Q: A helical surface that mixes methionines and aromatic rings with glutamates poses a problem: how does a binder cover the greasy parts while accommodating the charges? The target is a tail assembly protein from an unclassified Sextaecvirus, possibly just one domain of it, and the binder is a nanobody, numbered sequentially along its chain.

Target: MARKKQITIKLEDAQGEVKEYKAGKIMARTTRDAMKMYSQFEQVDEKGNPVLSEVEQIDLMIELVADSIFRREDEVTYDSILDGVESDKLTDVLQECIMNAMGISEEDVKEVEEGK

Starting nanobody: QVQLVESGGGLVQPGGSLRLSCAASGSNVGGNSHGWYRQAPGKQRELVAHILSAVWTIYADSVKGRFTISRDNAKNTVYLQMNSLKPEDTAVYYCNEQKRDILLTLLGGVSPDASWGQGTQVTVSS

The two are predicted to dock like this:
């Protein structure tokens, strides 16, 4: 793999038209924002239950995508993502944006050598 | 101490389906992350699917659209639904559990402290 995937999001507007937006270059601010989000996702209480509710987890992912990854795209917002992505596709769309922005490919997650 | 027991493997024809289960004890599956890995004879163990949280799942390219990882917190069990099976899916499938570590998992790493099941054989053959 010689180049990372282009970071795009497709959003349906109020007229039913699908528009595609492209994120700009990913700068250190977005890397820092992502690391902060990872830290929040990883929090568990003393009984081992997640501190964040599912809604809180989704909101953090949307905020990272809208406010950091696509911060230069005025039309990519928290609301436009929620209104423009079908319910059963939301988490797939969000995680694809985040993984592409952080330069992480599916090939990077394939190999496991633990215990062999 | 965490214990993981896989089940649901077997012999199936190409195009068939299987559902693997990974029953956990000694841990809360909702607060951890889980993966399904597979190892064919003579090959390295490879990631199939990983569930980082209730809202974040990862799949190997070779299984996207065919396999679905899920979990049932009430039964403390992780599942792998495998549809449209192919001969190249033949392997021993292992479940693991590790503390949630988003960056490690996105970089393809496995915690040295991960717990592993003993594996269940899946064979896809005509």
């Amino acid at each position: 793999m010689a180049r990372k995937k282009q970071i795009t999001i497709k959003l349906e507007d109020a007229q039913g038209e699908v528009k595609e937006y492209k994120a700009g270059k990913i700068m250190a601010r977005t890397t820092r924002d992502a690391m902060k989000m990872y830290s929040q996702f990883e929090q568990v209480d003393e009984k081992g239950n997640p501190v964040l509710s599912e809604v809180e987890q989704i909101d953090l992912m949307i905020e990272l995508v809208a406010d950091s990854i696509f911060r230069r795209e005025d039309e990519v917002t928290y609301d436009s993502i929620l209104d423009g992505v079908e319910s059963d596709k939301l988490t797939d769309v969000l995680q694809e944006c985040i993984m592409n922005a952080m330069g992480i490919s599916e090939e990077d997650v394939k190999e496991v050598e633990e215990g062999k | 101490q965490v214990q993981l027991v896989e089940s649901g493997g077997g012999l199936v024809q190409p195009g068939g389906s299987l559902r693997l289960s990974c029953a956990a004890s000694g841990s809360n599956v909702g607060g951890n992350s889980h993966g399904w890995y597979r190892q064919a004879p003579g090959k390295q163990r490879e990631l199939v699917a990983h569930i980082l949280s209730a809202v974040w799942t990862i799949y190997a390219d070779s299984v996207k659209g065919r396999f679905t990882i899920s979990r049932d917190n009430a039964k403390n069990t992780v599942y792998l639904q495998m549809n449209s099976l192919k001969p190249e899916d033949t392997a021993v499938y292992y479940c693991n559990e590790q503390k949630r570590d988003i960056l490690l998992t996105l970089l393809g790493g496995v915690s040295p402290d991960a717990s592993w099941g003993q594996g269940t054989q899946v064979t896809v053959s005509s």

A: All structures and binding outcomes here are computed, and none is backed by experiment. Each mutant is built on the best design so far, called the reference, and compared with it.

Q: Would Asp101 to Tyr with Leu103 to Ile, both in the binder's CDR3, likely compromise its hold?

A: Yes, severely, by prediction. Asp101 sits near the like charge of the target's Glu42, and Leu103 rests against its Met35. The mutant has no reliable pose, so neither edit can be singled out.

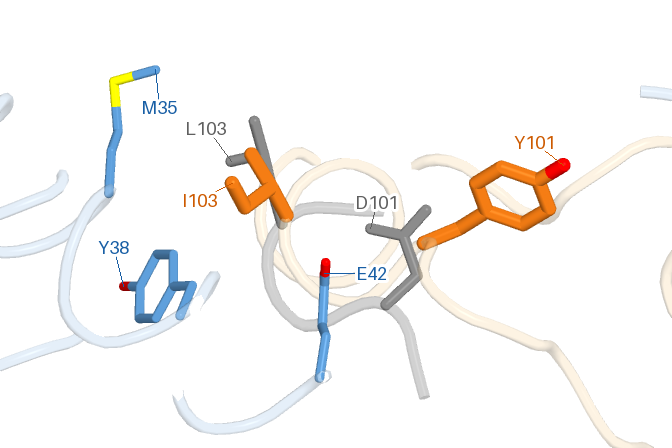
Leu103 to Ile and Asp101 to Tyr beside target Met35, Tyr38 and Glu42, with old side chains gray, new ones orange and target residues blue. Here and below, any dashes link polar atoms that lie close in one sampled model; the text counts only contacts that most of the models share.

Q: Is Ile58 to Arg in CDR2, with Arg100 to Lys in CDR3, likely to strengthen binding?

A: No, it probably weakens it. The binder's Ile58 only grazes target Val109, while Arg58 lies against target Met99. Lys100 still touches target Glu42 but lacks arginine's hydrogen bond to the backbone of target Phe41. The binder's Trp56 also loses its bond to target Gln95. Either edit could be responsible.

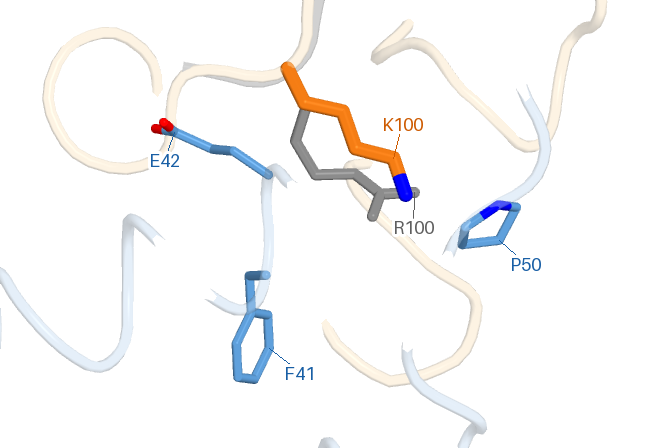
Arg100 to Lys, with target Phe41, Glu42 and Pro50.

Q: Is binding preserved with Ala54 to Leu in CDR2 and Leu106 to Glu in CDR3?

A: Preserved and improved, the predictions say, so this mutant becomes the reference. Ala54 touches only target Glu54, whereas leucine also reaches target Ser53 and Gln57. The binder's Glu106 keeps leucine's contacts with target Met99 and Ile104, and adds packing and a hydrogen bond with target Tyr38. Broader coverage and a polar anchor are both plausible gains, but they arrive together.

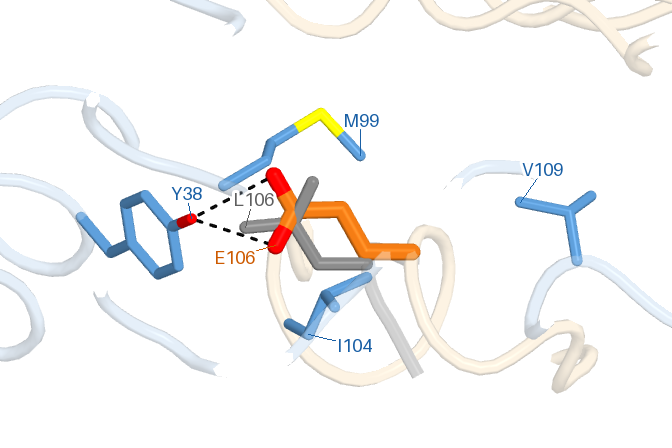
Leu106 to Glu, with target Tyr38, Met99, Ile104 and Val109.

Q: Weaker or stronger: the binder with Val55 to Leu in CDR2 and Arg100 to Tyr?

A: Much weaker, as modelled. In the reference, Val55 nestles among the target's Phe41, Glu54, Gln57, Ile58 and Met61, and Arg100 leans on its Glu42. The new shapes may fit poorly, but no dependable pose emerges to show how.

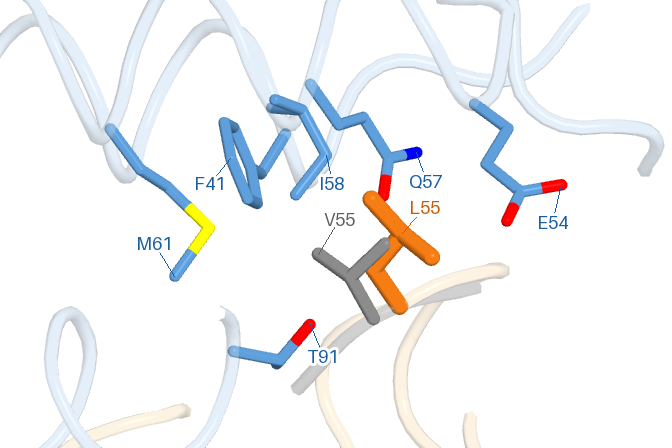
Val55 to Leu, with target Phe41, Glu54, Gln57, Ile58 and Met61.

Q: Rate Asp101 to Tyr with Leu107 to Pro, both in CDR3, as positive, negative or null for affinity.

A: Strongly negative, most likely. The edits remove the charge near target Glu42 and the leucine covering target Ile104, and the binder cannot be placed with confidence. Proline could distort the loop, though Tyr101 is now common to two such mutants.

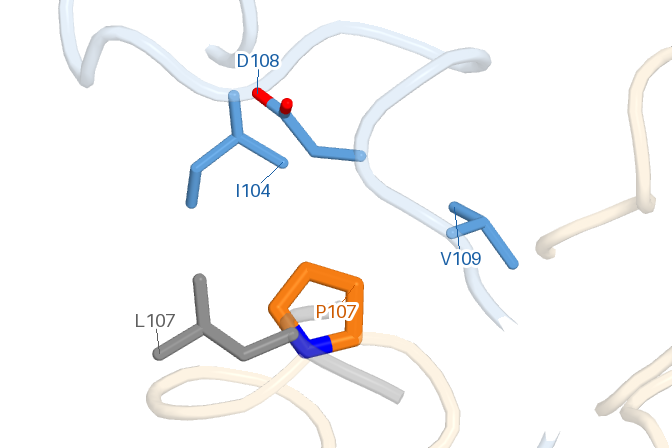
Leu107 to Pro, laid onto the reference pose, with target Ile104, Asp108 and Val109.

Q: Would Trp56 to Tyr in CDR2 likely loosen the binder's grip?

A: Yes, it likely would. Tryptophan spans the target's Met37, Tyr38, Phe41, Met61, Gln95, Ile98 and Met99. Tyrosine retains only Phe41, Met61 and Gln95, which suggests that a single ring is too small for this broad, mostly nonpolar patch.

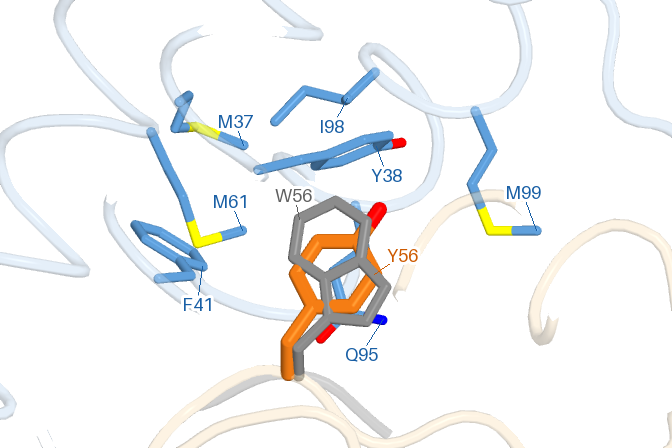
Trp56 to Tyr, with target Met37, Tyr38, Phe41, Met61, Gln95, Ile98 and Met99.

Q: Is Gly108 to Ser in CDR3 likely to strengthen binding?

A: No, it probably weakens it greatly. Gly108 just brushes target Lys110 and Val112. Serine makes no lasting contact, the binder shifts, and its framework loses touch with target Glu111. So little direct contact hardly explains the loss; the loop may need a backbone shape that glycine adopts most easily.

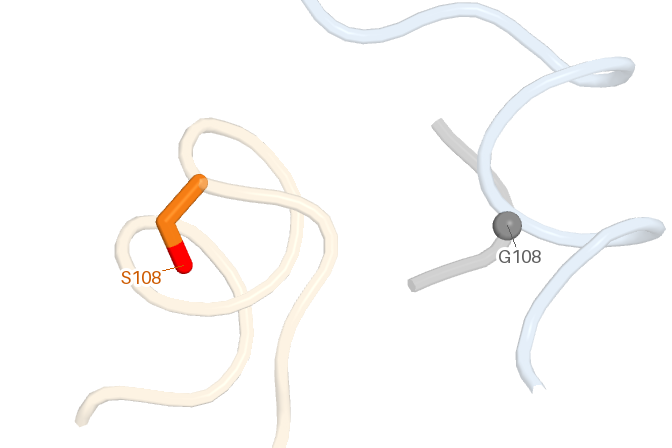
Gly108 to Ser, with the old binder laid onto the new pose and no target residue close enough to draw.

Q: Does binding survive Val55 to Thr?

A: It is predicted to be reduced. Threonine is about valine's size and gains a hydrogen bond to target Gln57, but gives up contact with target Phe41 and Met61. A hydroxyl seems a poor trade for a methyl beside those greasy side chains.

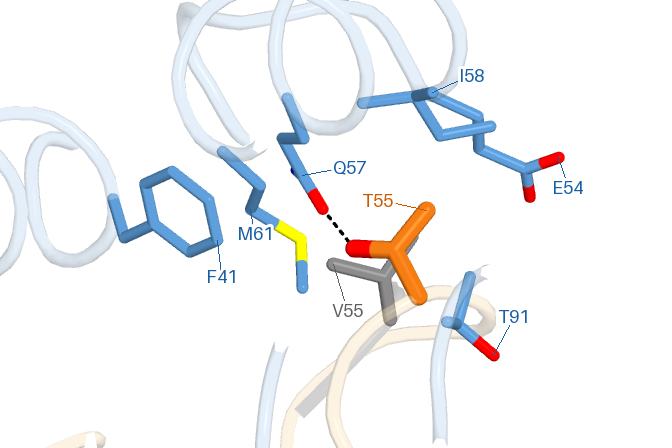
Val55 to Thr, with target Phe41, Glu54, Gln57, Ile58 and Met61.

Q: Weaker or stronger: the binder with its Glu106 changed to Phe?

A: Far weaker, by prediction, with no trustworthy pose. Glutamate lies along target Met99 and Ile104 while hydrogen bonding to target Tyr38. Phenylalanine cannot make that bond, and its rigid ring may also be hard to fit.

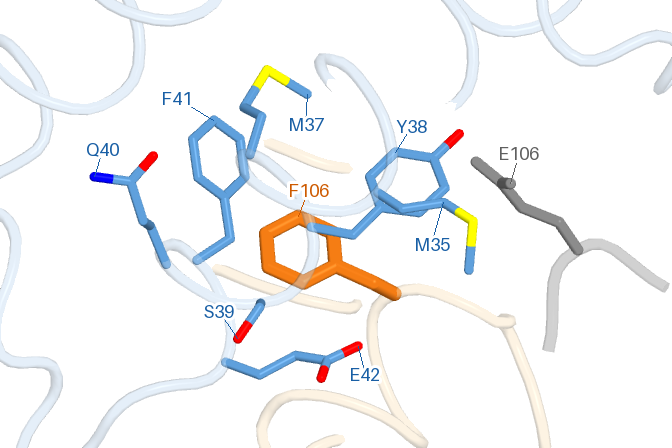
Glu106 to Phe, laid onto the reference pose, with target residues including Met35, Tyr38 and Phe41.

Q: How does Val55 to Leu alone rate for affinity?

A: Negative, most likely. Although larger, leucine touches only target Glu54 and Ile58, losing Phe41, Gln57 and Met61. Together with the threonine result, this suggests a site that wants both valine's compact shape and its nonpolar character. The drop is milder than when Tyr100 accompanies it, so that edit probably adds harm.

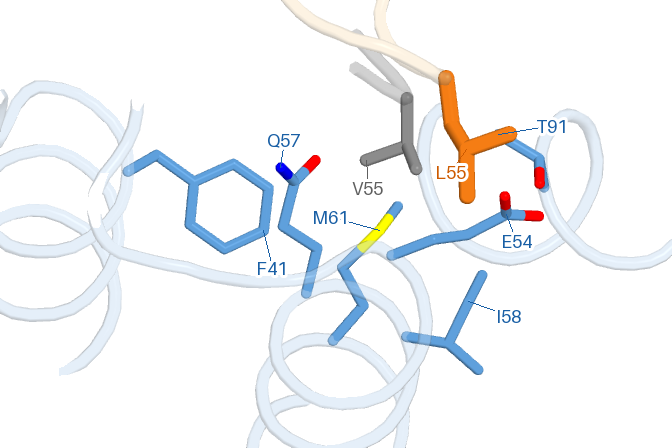
Val55 to Leu, with target Phe41, Glu54, Gln57, Ile58 and Met61.

Q: Would Leu103 to Val likely compromise the hold?

A: Yes, and the expected loss is large. In the current reference Leu103 lies against target Tyr38, whereas valine touches target Ile104 instead. The binder's neighbouring Ile102 also comes off target Phe41. Leucine's reach may be what seats this stretch of CDR3.

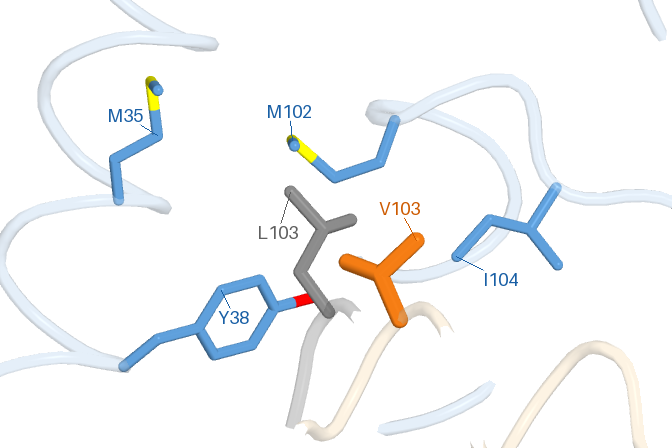
Leu103 to Val, with target Met35, Tyr38, Met102 and Ile104.

Q: Is Asp101 to Glu with Gly108 to Ser likely to strengthen binding?

A: No, it probably weakens it sharply. Glu101 remains near the like charge of target Glu42, Ser108 loses glycine's light contacts, and the pose moves. Ser108 alone gives a similar result, so this says little about Glu101 except that it offers no rescue.

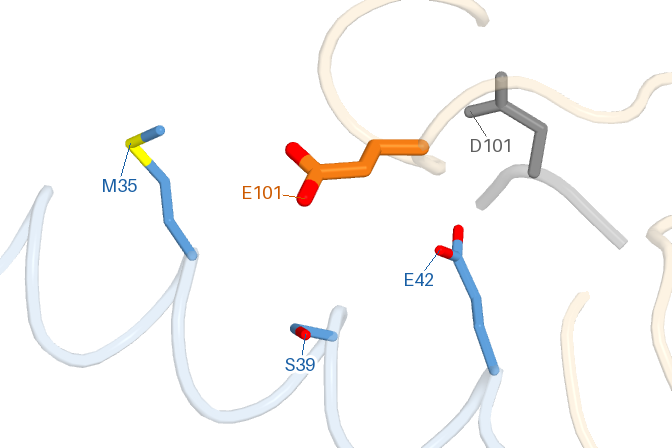
Asp101 to Glu, with target Met35, Ser39 and Glu42.

Q: Is binding preserved with Gly31 to Lys in CDR1?

A: Preserved and improved in the model, making this the new reference. Glycine skims target Val44 and Gly48, and lysine has no persistent partner, so its contacts do not explain the gain. The binder's framework Glu46 does part from target Glu111, which might relieve some repulsion.

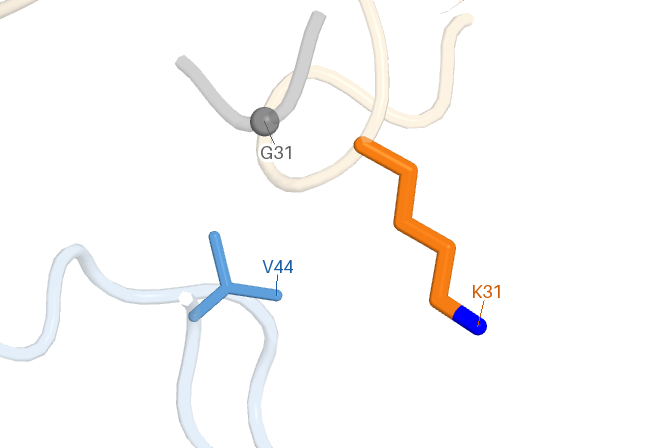
Gly31 to Lys, with the old binder laid onto the new pose, beside target Val44.

Q: Weaker or stronger: the binder with only Asp101 to Tyr?

A: Much weaker, as computed, and again without a credible pose. Removing an acid near target Glu42 looks attractive, yet this edit alone is enough to undo the modelled complex. Aspartate may help shape CDR3, or the ring may not fit; the contacts do not settle it.

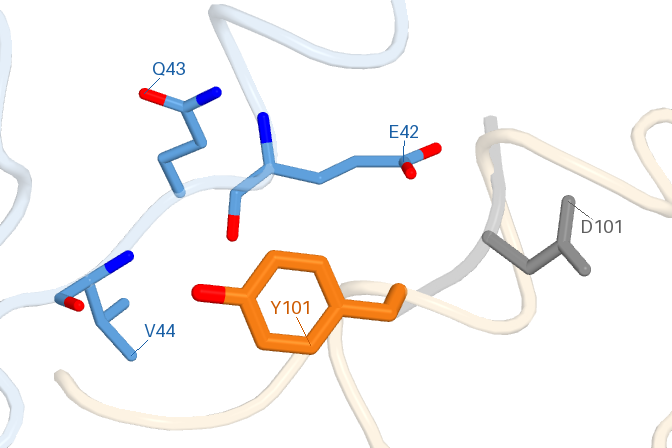
Asp101 to Tyr, laid onto the reference pose, with target Glu42, Gln43 and Val44.

Q: Rate Arg100 to Ser for affinity.

A: Positive, most likely, and this mutant takes over as the reference. Serine touches target Glu42, as arginine does. Elsewhere, the binder's Lys31 now meets target Gly48 and hydrogen bonds to the backbone of target Lys47, while its Leu54 backbone bonds to target Gln57. A small residue may let the other loops settle better.

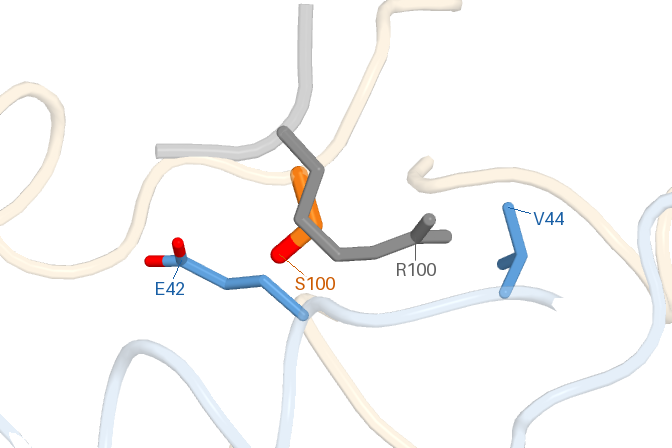
Arg100 to Ser, with target Glu42 and Val44.

Q: Would changing the binder's Glu106 back to Leu likely loosen its hold?

A: Yes, likely by a great deal. Leucine touches target Tyr38 and Ile104 but loses the hydrogen bond and the contact with target Met99. The binder's Val55 also slips off target Phe41 and Met61. This isolates glutamate's value in the present design, and since phenylalanine also fares badly, its polar tip probably matters.

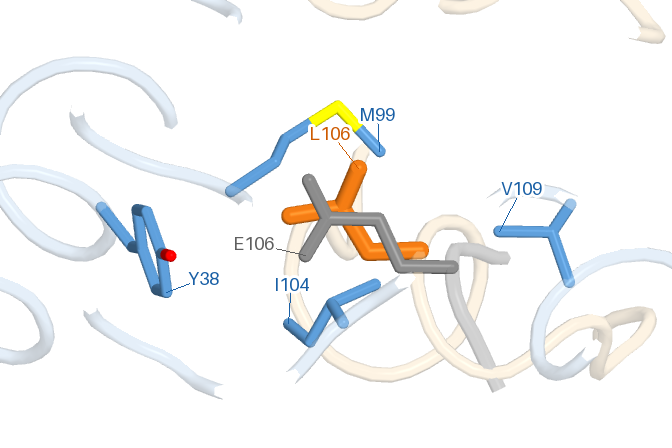
Glu106 to Leu, with target Tyr38, Met99, Ile104 and Val109.

Q: Is Gly108 to Thr likely to strengthen binding?

A: No, the prediction is far poorer, with no convincing pose. Glycine here only grazes target Glu111 and Val112. As with serine, the likelier explanation is that a side chain disturbs the loop's shape.

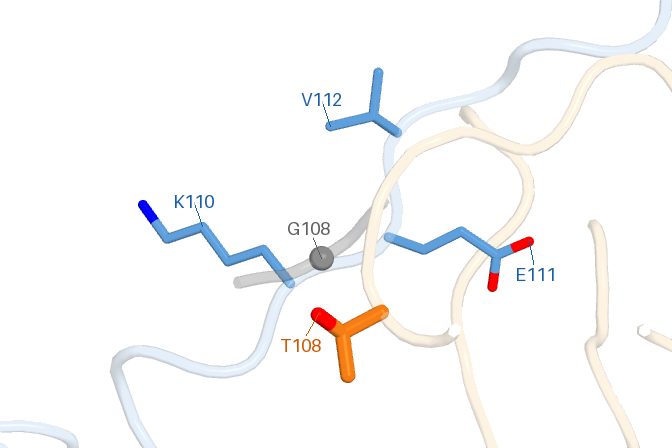
Gly108 to Thr, laid onto the reference pose, with target Lys110, Glu111 and Val112.

Q: Is binding preserved with Leu103 to Trp?

A: No, it is predicted to fall steeply. Tryptophan leaves target Tyr38 for target Met102 and Ile104, and the binder shifts. Despite some new contacts, its Trp56 loses target Phe41 and its Lys31 loses target Lys47 and Gly48. With both smaller and larger replacements faring badly, the position appears fitted to leucine.

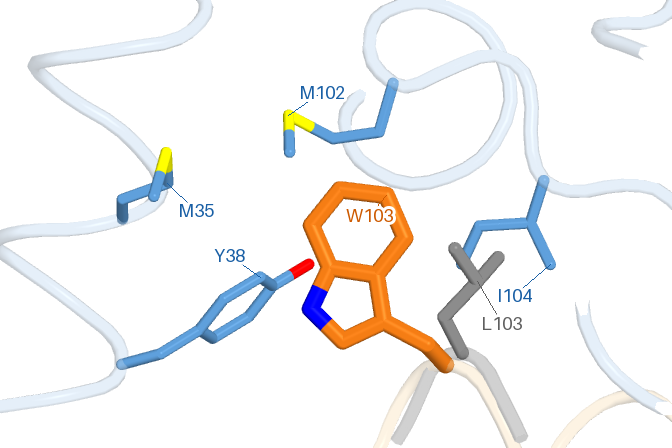
Leu103 to Trp, with the old binder laid onto the new pose, beside target Met35, Tyr38, Met102 and Ile104.

Q: Which design comes out best overall?

A: The one carrying Gly31 to Lys, Ala54 to Leu, Arg100 to Ser and Leu106 to Glu. It is predicted to bind far better than the start, with a confidently modelled interface.

Its sequence: QVQLVESGGGLVQPGGSLRLSCAASGSNVGKNSHGWYRQAPGKQRELVAHILSLVWTIYADSVKGRFTISRDNAKNTVYLQMNSLKPEDTAVYYCNEQKSDILLTELGGVSPDASWGQGTQVTVSS

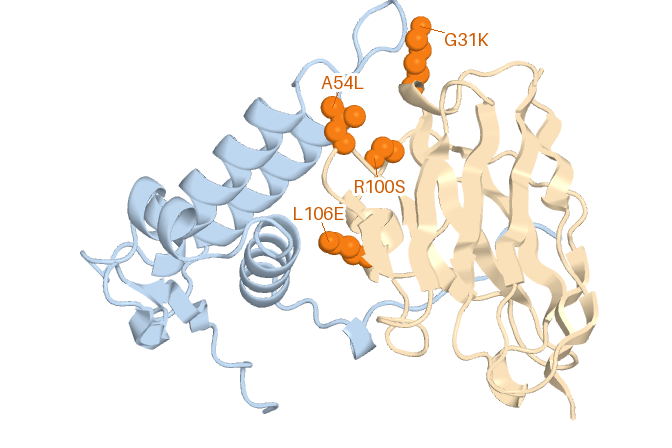
The whole final complex, with the target pale blue, the binder pale orange and side chains that differ from the start as orange spheres.

Q: What does this target want from a binder?

A: The predictions favor a closely fitted nonpolar core. In CDR2, that means a broad tryptophan at 56 and a compact valine at 55, both against the target's Phe41 and Met61. Leu54 extends the coverage, though its own contribution is never isolated. In CDR3, Ile102 and Leu103 cover target Tyr38, and glutamate at 106 hydrogen bonds to it while lying along target Met99 and Ile104. Around this core, the models favor a small serine at 100 and a lysine at 31 within reach of the target's Lys47 backbone.

They disfavor a smaller ring at binder position 56, a polar or longer residue at 55, resizing Leu103, and nonpolar replacements at 106. They also favor keeping Gly108 and avoiding tyrosine at 101: a residue with little contact, or an apparently awkward charge, may still be holding the loop in shape.